Tuning an antibody against a Streptomyces winged helix-turn-helix protein

Target sequence: MAETPQKAFRPQILVALYQLGGAASKQATIRRIAELYGAKLSEEDWRPCMTRPEPRWQNLVAWERNDLVRDGLLERGSPRDTWTLTEAGEAEARRT

Starting antibody Fv: VH: EVQLVESGGGLVQPGGSLRLSCAASGYTFSDYNMNWVRQAPGKGLEWVGMITVEVSRTRYNQKFKDRFTISVDKSKNTLYLQMNSLRAEDTAVYYCARAGSPYFPQAFGYWGQGTLVTVSS VL: DIQMTQSPSSLSASVGDRVTITCRASKTIGNDLAWYQQKPGKAPKLLIYSASSLQSGVPSRFSGSGSGTDFTLTISSLQPEDFATYYCQQGYNFRRTFGQGTKVEIK

A model of the two together, with the target as the first chain:
């Protein structure tokens, strides 16, 4: 299977955060995504980043989180690597 | 086995304060949302608020937002409800409740036995 | 906030009867509805989640149906241990609300 594009993680982040109660740490969000969607990840998705120890897909999740903040679906300036749905993000998660 | 045990209820005068505790065991405390729900004598259930334990994000029934505070101590696996400026209408049994599973956090699958708070002059 | 209205507020029925309790939401909530049973002096017990999914350990005579705004809890054959008050609860938003309750009396 081909590697997962960054945008594919957008609905996964939203659903994971929704199930966690609308706010969670980066690590907890990534763990929930793996629980929900991990069977669909390819060997290429799991390959470590060249300059970082984390798997490639987890790095892409972090980049997509930044886009979600920019788009107003996650809160800006949350403490301690906390990812928090806005009201708009909650509505989008329910549509998924 | 999941267990939730509330404590700290009792008699308090109007205007007083009280802190309730909910000791949790039998599961990974930080993996689930926790809720407070109350029930006045002879009345129905009323949701008080919730906390995402891992990151301490709270949400409240607006009725209580200015007087009640929900918090956790992860090192003790304990949920708290701080109640200030208590009124007679706050007399109720207070329950803590946990989400039933990771896939339906909206429903409360586990409940404690409740602790009675009586606000009386 | 989303108001949940139950009907009836109370009912009496005989052992073996089919019992139906309804719950109406003030706005659409999809299938984000739970049903609870509460016996006197006890904590509530989850029966149904996601409108129609039976919680583990709950007898199959309990069933839930509906979506959107109108929901039903059915007890297909009432048993003596089903004397209790029943509550619906919406989980659509993170500000949960309960219905007022329905008291079911045997006889």

The site on this winged helix-turn-helix domain-containing protein includes the G21–S25 loop, nearby T82, and helical residues such as Y18, R32, E90 and R94. Antibody residues are marked HC (heavy chain) or LC (light chain), unmarked residues are the target's, and numbering is sequential along each chain. Every structure and binding outcome here is computed, not measured.

1. Problem: HC D31 has no steady contact, while HC R57 touches A23 and forms a salt bridge with E75. Is HC D31M + HC R57Y a good idea or a bad one? Solution: Good; predicted affinity rises, and this becomes the parent sequence, the base for further swaps. HC Y57 lies against A23 and T84, and HC Y103 moves onto L20, R32 and E35. Added packing may outweigh the lost salt bridge, though HC M31 finds no partner.

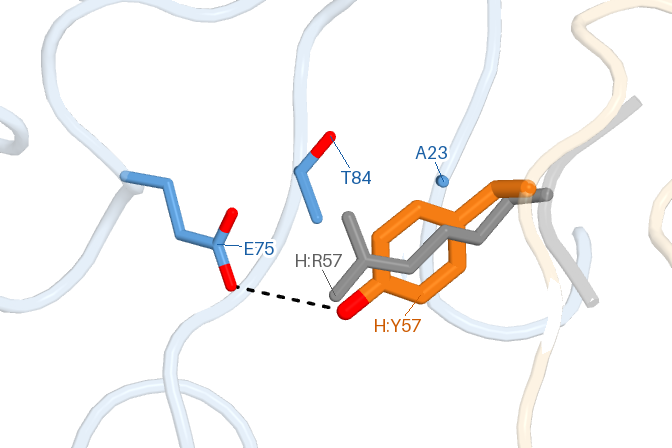
HC R57Y beside A23, E75 and T84, with the old side chain gray, the new one orange and target residues blue. Here and below, any dashes link polar atoms that lie close in one sampled model; a bond that most other predictions lack is treated as absent in the text.

2. Problem: HC E54 hydrogen-bonds to S25, HC Y57 covers A23 and T84, and HC Y103 meets L20, R32 and E35. How would binding shift with HC E54D + HC Y57V + HC Y103T? Solution: It is predicted to strengthen greatly, and all three swaps join the parent sequence. HC D54 holds S25 and adds A28, HC V57 keeps A23, and HC T103 sits free. HC M31 now nestles against L20 and A28, while HC T28 hydrogen-bonds to R31. Smaller side chains may let the heavy chain settle closer.

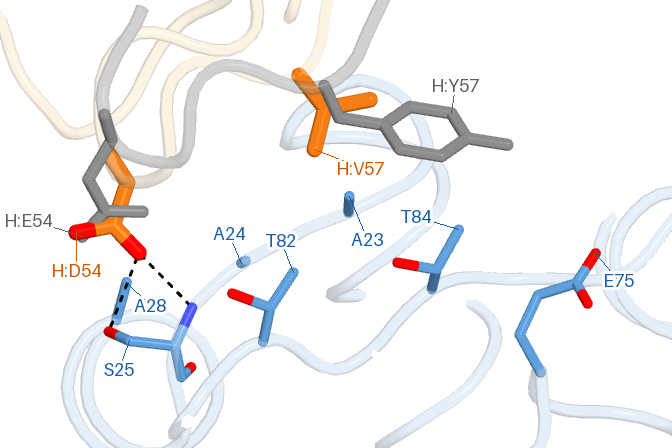
HC E54D + HC Y57V near A23, S25 and A28.

3. Problem: HC M31 rests against L20, A28, R31 and R32, and HC M50 grazes G21. Does HC M31W + HC M50T leave binding intact? Solution: No, predicted binding suffers badly. Neither new residue holds a contact, and HC T28 loses R31. The rigid indole may not fit where flexible methionine does.

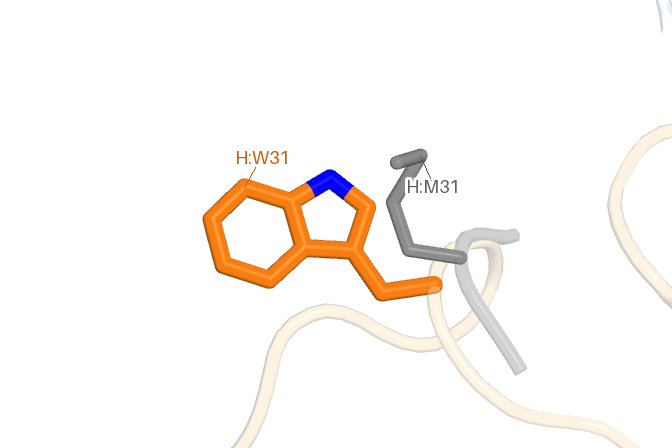
HC M31W, with the old binder laid onto the new pose.

4. Problem: HC D54 hydrogen-bonds to S25, while the backbones of HC G100 and LC Y92 bond to R32 and R94, respectively. Is HC D54Y + HC G100R + LC Y92D bad news? Solution: Yes, the prediction is far worse. No reliable pose emerges, so crowding near S25 and charge repulsion near R32 are only guesses.

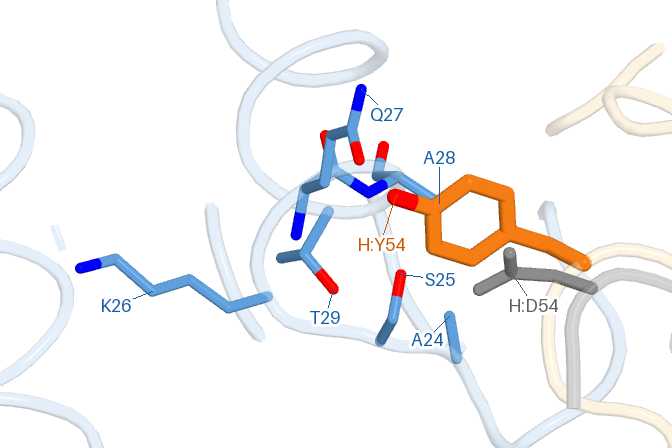
HC D54Y near S25 and A28, with the variant laid onto the earlier pose.

5. Problem: HC V57 touches A23, HC G100 bonds to R32, and LC F94 sits against Y18, G21, G22 and E90. Is HC V57I + HC G100F + LC F94I a good idea? Solution: No, modelled binding drops sharply. HC I57 adds T82, but HC F100 loses R32 and LC I94 keeps only E90. A flat ring probably suits the exposed backbone of the target's glycines better than a branched chain.

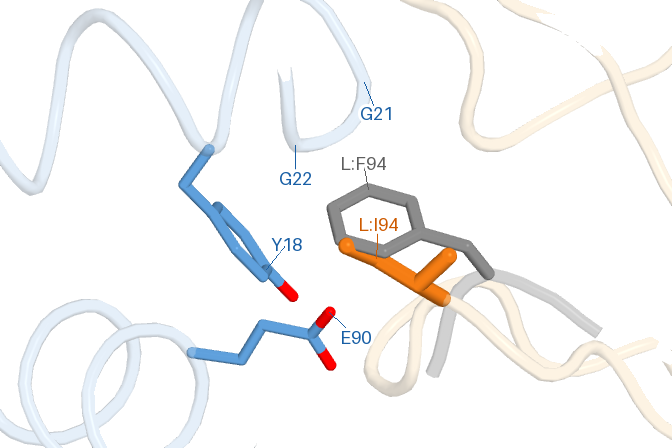
LC F94I beside Y18, G21, G22 and E90.

6. Problem: HC Y32 brushes L20 and R32, LC Y92 holds R94, and LC F94 covers the Y18 patch. What would HC Y32L + LC Y92W + LC F94Y do to binding? Solution: It is expected to weaken greatly. LC W92 keeps R94 and adds A91, but HC L32 disengages and LC Y94 only skims E90. The patch may lack room for an added hydroxyl.

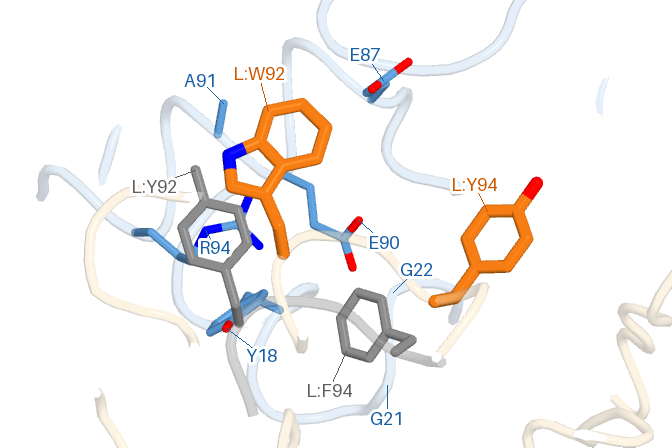
LC Y92W + LC F94Y near Y18, E90, A91 and R94.

7. Problem: Neither HC T103 nor HC F104 steadily touches the target. Does binding survive HC T103F + HC F104N unharmed? Solution: No, it is predicted to be much weaker. Both positions remain free, yet the hydrogen bonds from HC T28 to R31 and HC Q106 to Y18 disappear. Direct contacts don't explain this; the loop's shape may change.

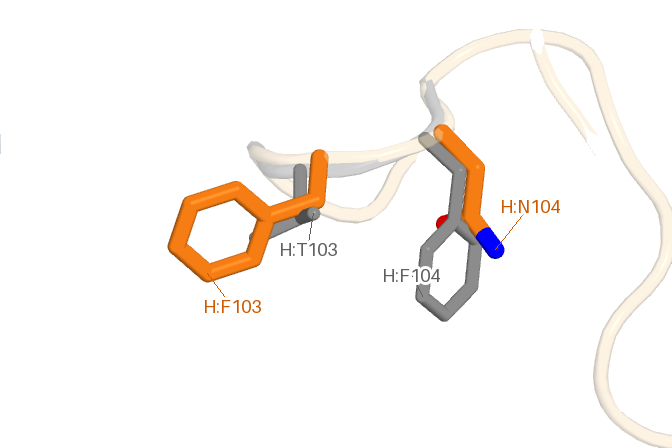
HC T103F + HC F104N, with no target residue close enough to draw.

8. Problem: HC M31 lies against L20 and the R31 helix, HC N33 touches G21, and LC Y92 holds R94. Does HC M31D + HC N33I + LC Y92L spell trouble? Solution: Yes, computed binding falls steeply. HC I33 keeps G21, but HC D31 trades broad packing for a salt bridge to R31, and LC L92 scarcely reaches R94. An exposed charge pair seems poor compensation.

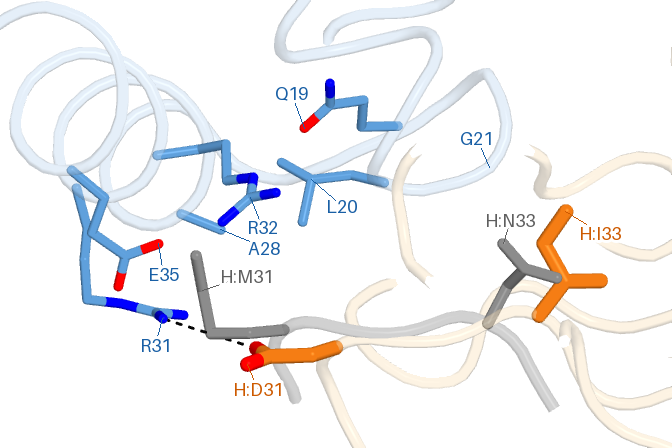
HC M31D + HC N33I near L20, G21, R31 and R32.

9. Problem: HC V55 tucks against A23, A24, S25 and T82, HC P102 meets L36, and LC N93 grazes R94. HC V55R + HC P102E + LC N93G: good idea or bad? Solution: Bad, with a large predicted loss. The variant has no dependable pose. A long, charged arginine may be unsuited to valine's niche.

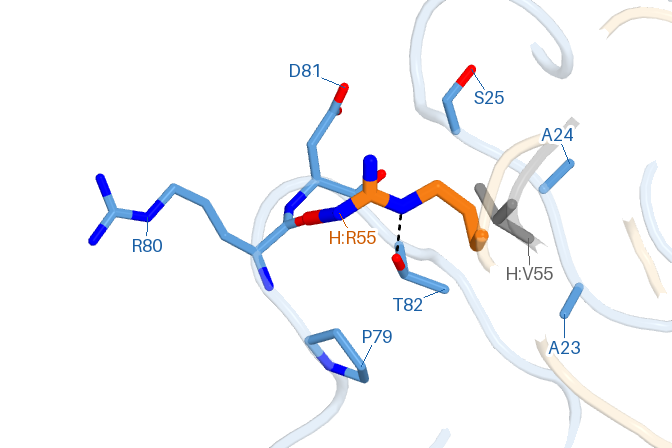
HC V55R near A23, S25, D81 and T82.

10. Problem: HC M50 skims G21, HC V55 fills the niche by A23, and LC F94 covers the Y18 patch. How would binding respond to HC M50N + HC V55S + LC F94Y? Solution: It is predicted to weaken severely. The antibody cannot be placed with confidence. All three swaps add polarity, which may undermine packing along the target loop.

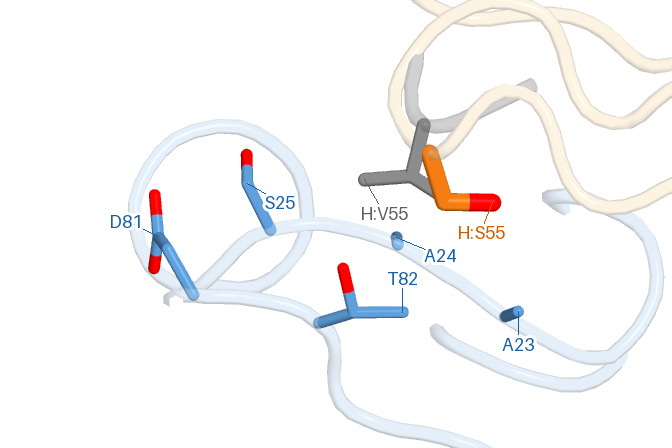
HC V55S near A23, A24 and T82, with the variant laid onto the earlier pose.

11. Problem: HC M31 spans L20 and the R31 helix, HC V57 touches A23, and LC Y92 holds R94. Does HC M31D + HC V57Y + LC Y92L preserve binding? Solution: No, modelled binding is far poorer. HC Y57 regains T84, but HC D31 and LC L92 make only glancing contacts. Variant 8 shares those two swaps, casting suspicion on the pair without separating them.

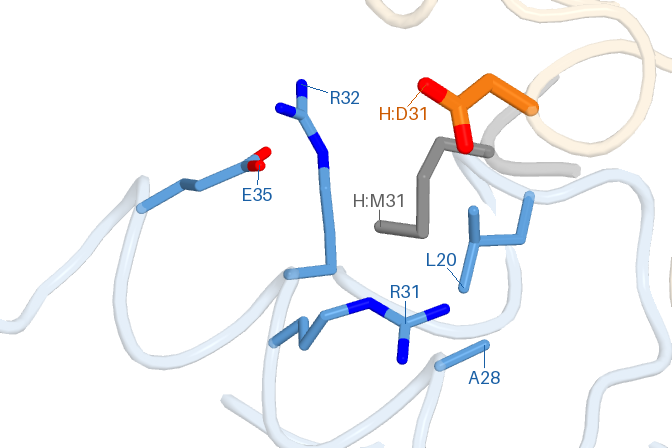
HC M31D beside L20, A28, R31 and R32.

12. Problem: HC P102 rests on L36 and HC P105 on Q19. Is HC P102T + HC P105I bad news for binding? Solution: Yes, the predicted loss is large. HC T102 hydrogen-bonds to R32 and HC I105 adds Y18, but HC T28 loses R31 and HC M31 loses part of its grip. The prolines may stiffen their loop in a shape that supports those other contacts.

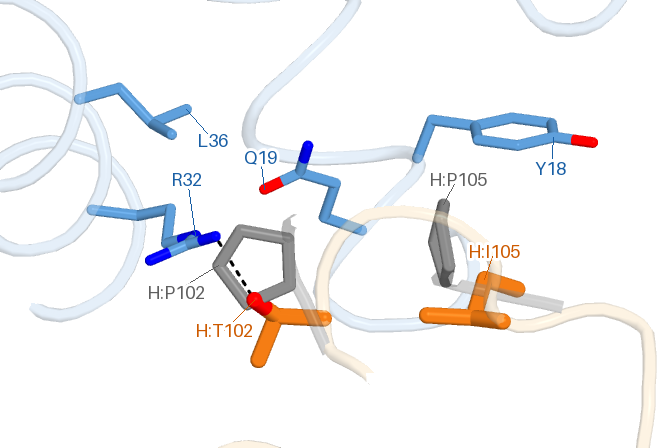
HC P102T + HC P105I near Y18, Q19, R32 and L36.

13. Problem: HC N33 touches G21, and LC F94 meets Y18, G21, G22 and E90. Is HC N33T + LC F94H a good move or a bad one? Solution: Neither, really; predicted binding holds about steady, and the parent sequence stays. HC T33 makes only light contact, while LC H94 keeps the ring's partners and adds a hydrogen bond to E90. Histidine's flat ring apparently stands in for phenylalanine.

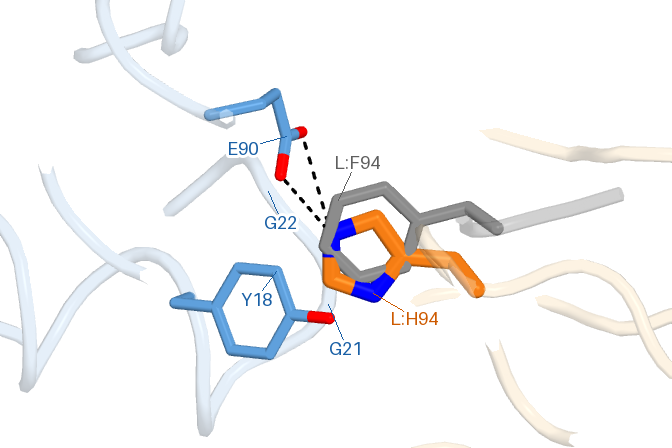
LC F94H beside Y18, G21, G22 and E90.

14. Problem: HC M31 leans on the R31 helix, HC R59 forms a salt bridge with E90, and LC G91 brushes Y18. Where would HC M31Q + HC R59N + LC G91I take binding? Solution: Far lower, the prediction says. The antibody shifts, leaving HC Q31 just reaching P53, HC N59 against W46 and LC I91 without a partner. Lost anchors, added bulk or both could be responsible.

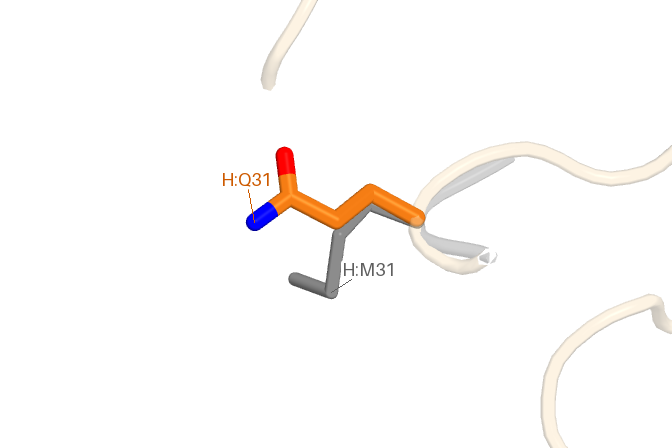
HC M31Q, with the old binder laid onto the new pose.

15. Problem: HC V55 contacts A23, A24, S25 and T82, and HC P102 touches L36. Does HC V55N + HC P102T leave binding intact? Solution: No, computed binding is heavily impaired. There is no trustworthy pose to inspect, but losing nonpolar packing and loop stiffness together is a plausible cause.

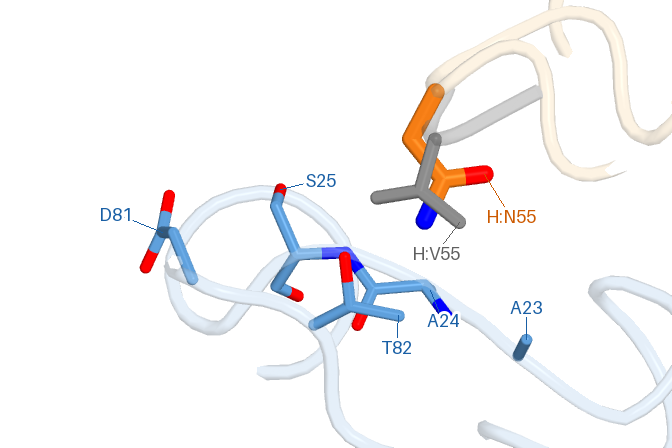
HC V55N near A23, A24, S25 and T82.

The best design is variant 2, carrying HC D31M + HC E54D + HC R57V + HC Y103T, with far better predicted binding than the start.

Final sequence: VH: EVQLVESGGGLVQPGGSLRLSCAASGYTFSMYNMNWVRQAPGKGLEWVGMITVDVSVTRYNQKFKDRFTISVDKSKNTLYLQMNSLRAEDTAVYYCARAGSPTFPQAFGYWGQGTLVTVSS VL: DIQMTQSPSSLSASVGDRVTITCRASKTIGNDLAWYQQKPGKAPKLLIYSASSLQSGVPSRFSGSGSGTDFTLTISSLQPEDFATYYCQQGYNFRRTFGQGTKVEIK

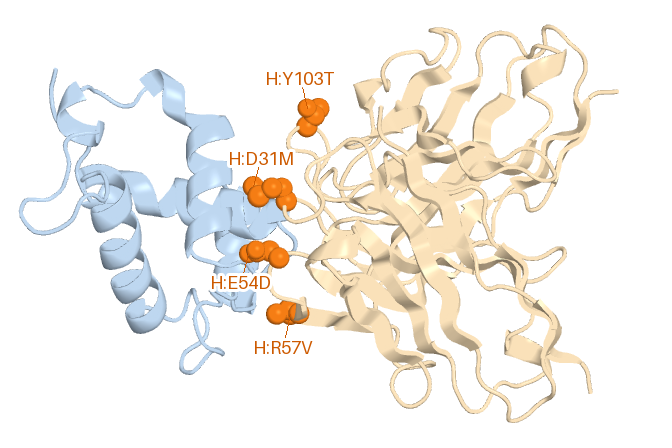
The final complex, with the target pale blue, the binder pale orange and side chains that differ from the start as orange spheres.

So what does this target want? Swaps always come in groups here, so single-position preferences are inferences. Along the G21–S25 loop, the predictions favor compact side chains: HC D54 to hydrogen-bond with S25, and nonpolar HC V55 and HC V57 against A23. Beside it, they favor flexible, hydrophobic HC M31 across L20 and the R31 helix, with HC T28 bonding to R31. Across the site, they favor a flat ring at LC 94 (phenylalanine or histidine), positive HC R59 opposite E90, and LC Y92 against R94.

The predictions also favor keeping HC G100, HC P102, HC T103, HC F104 and HC P105, probably in part for loop shape. They argue against polar or charged residues at HC 55, bulky or polar replacements at HC 31, tyrosine or isoleucine at LC 94, and new contacts bought at the expense of the grip on the R31 helix.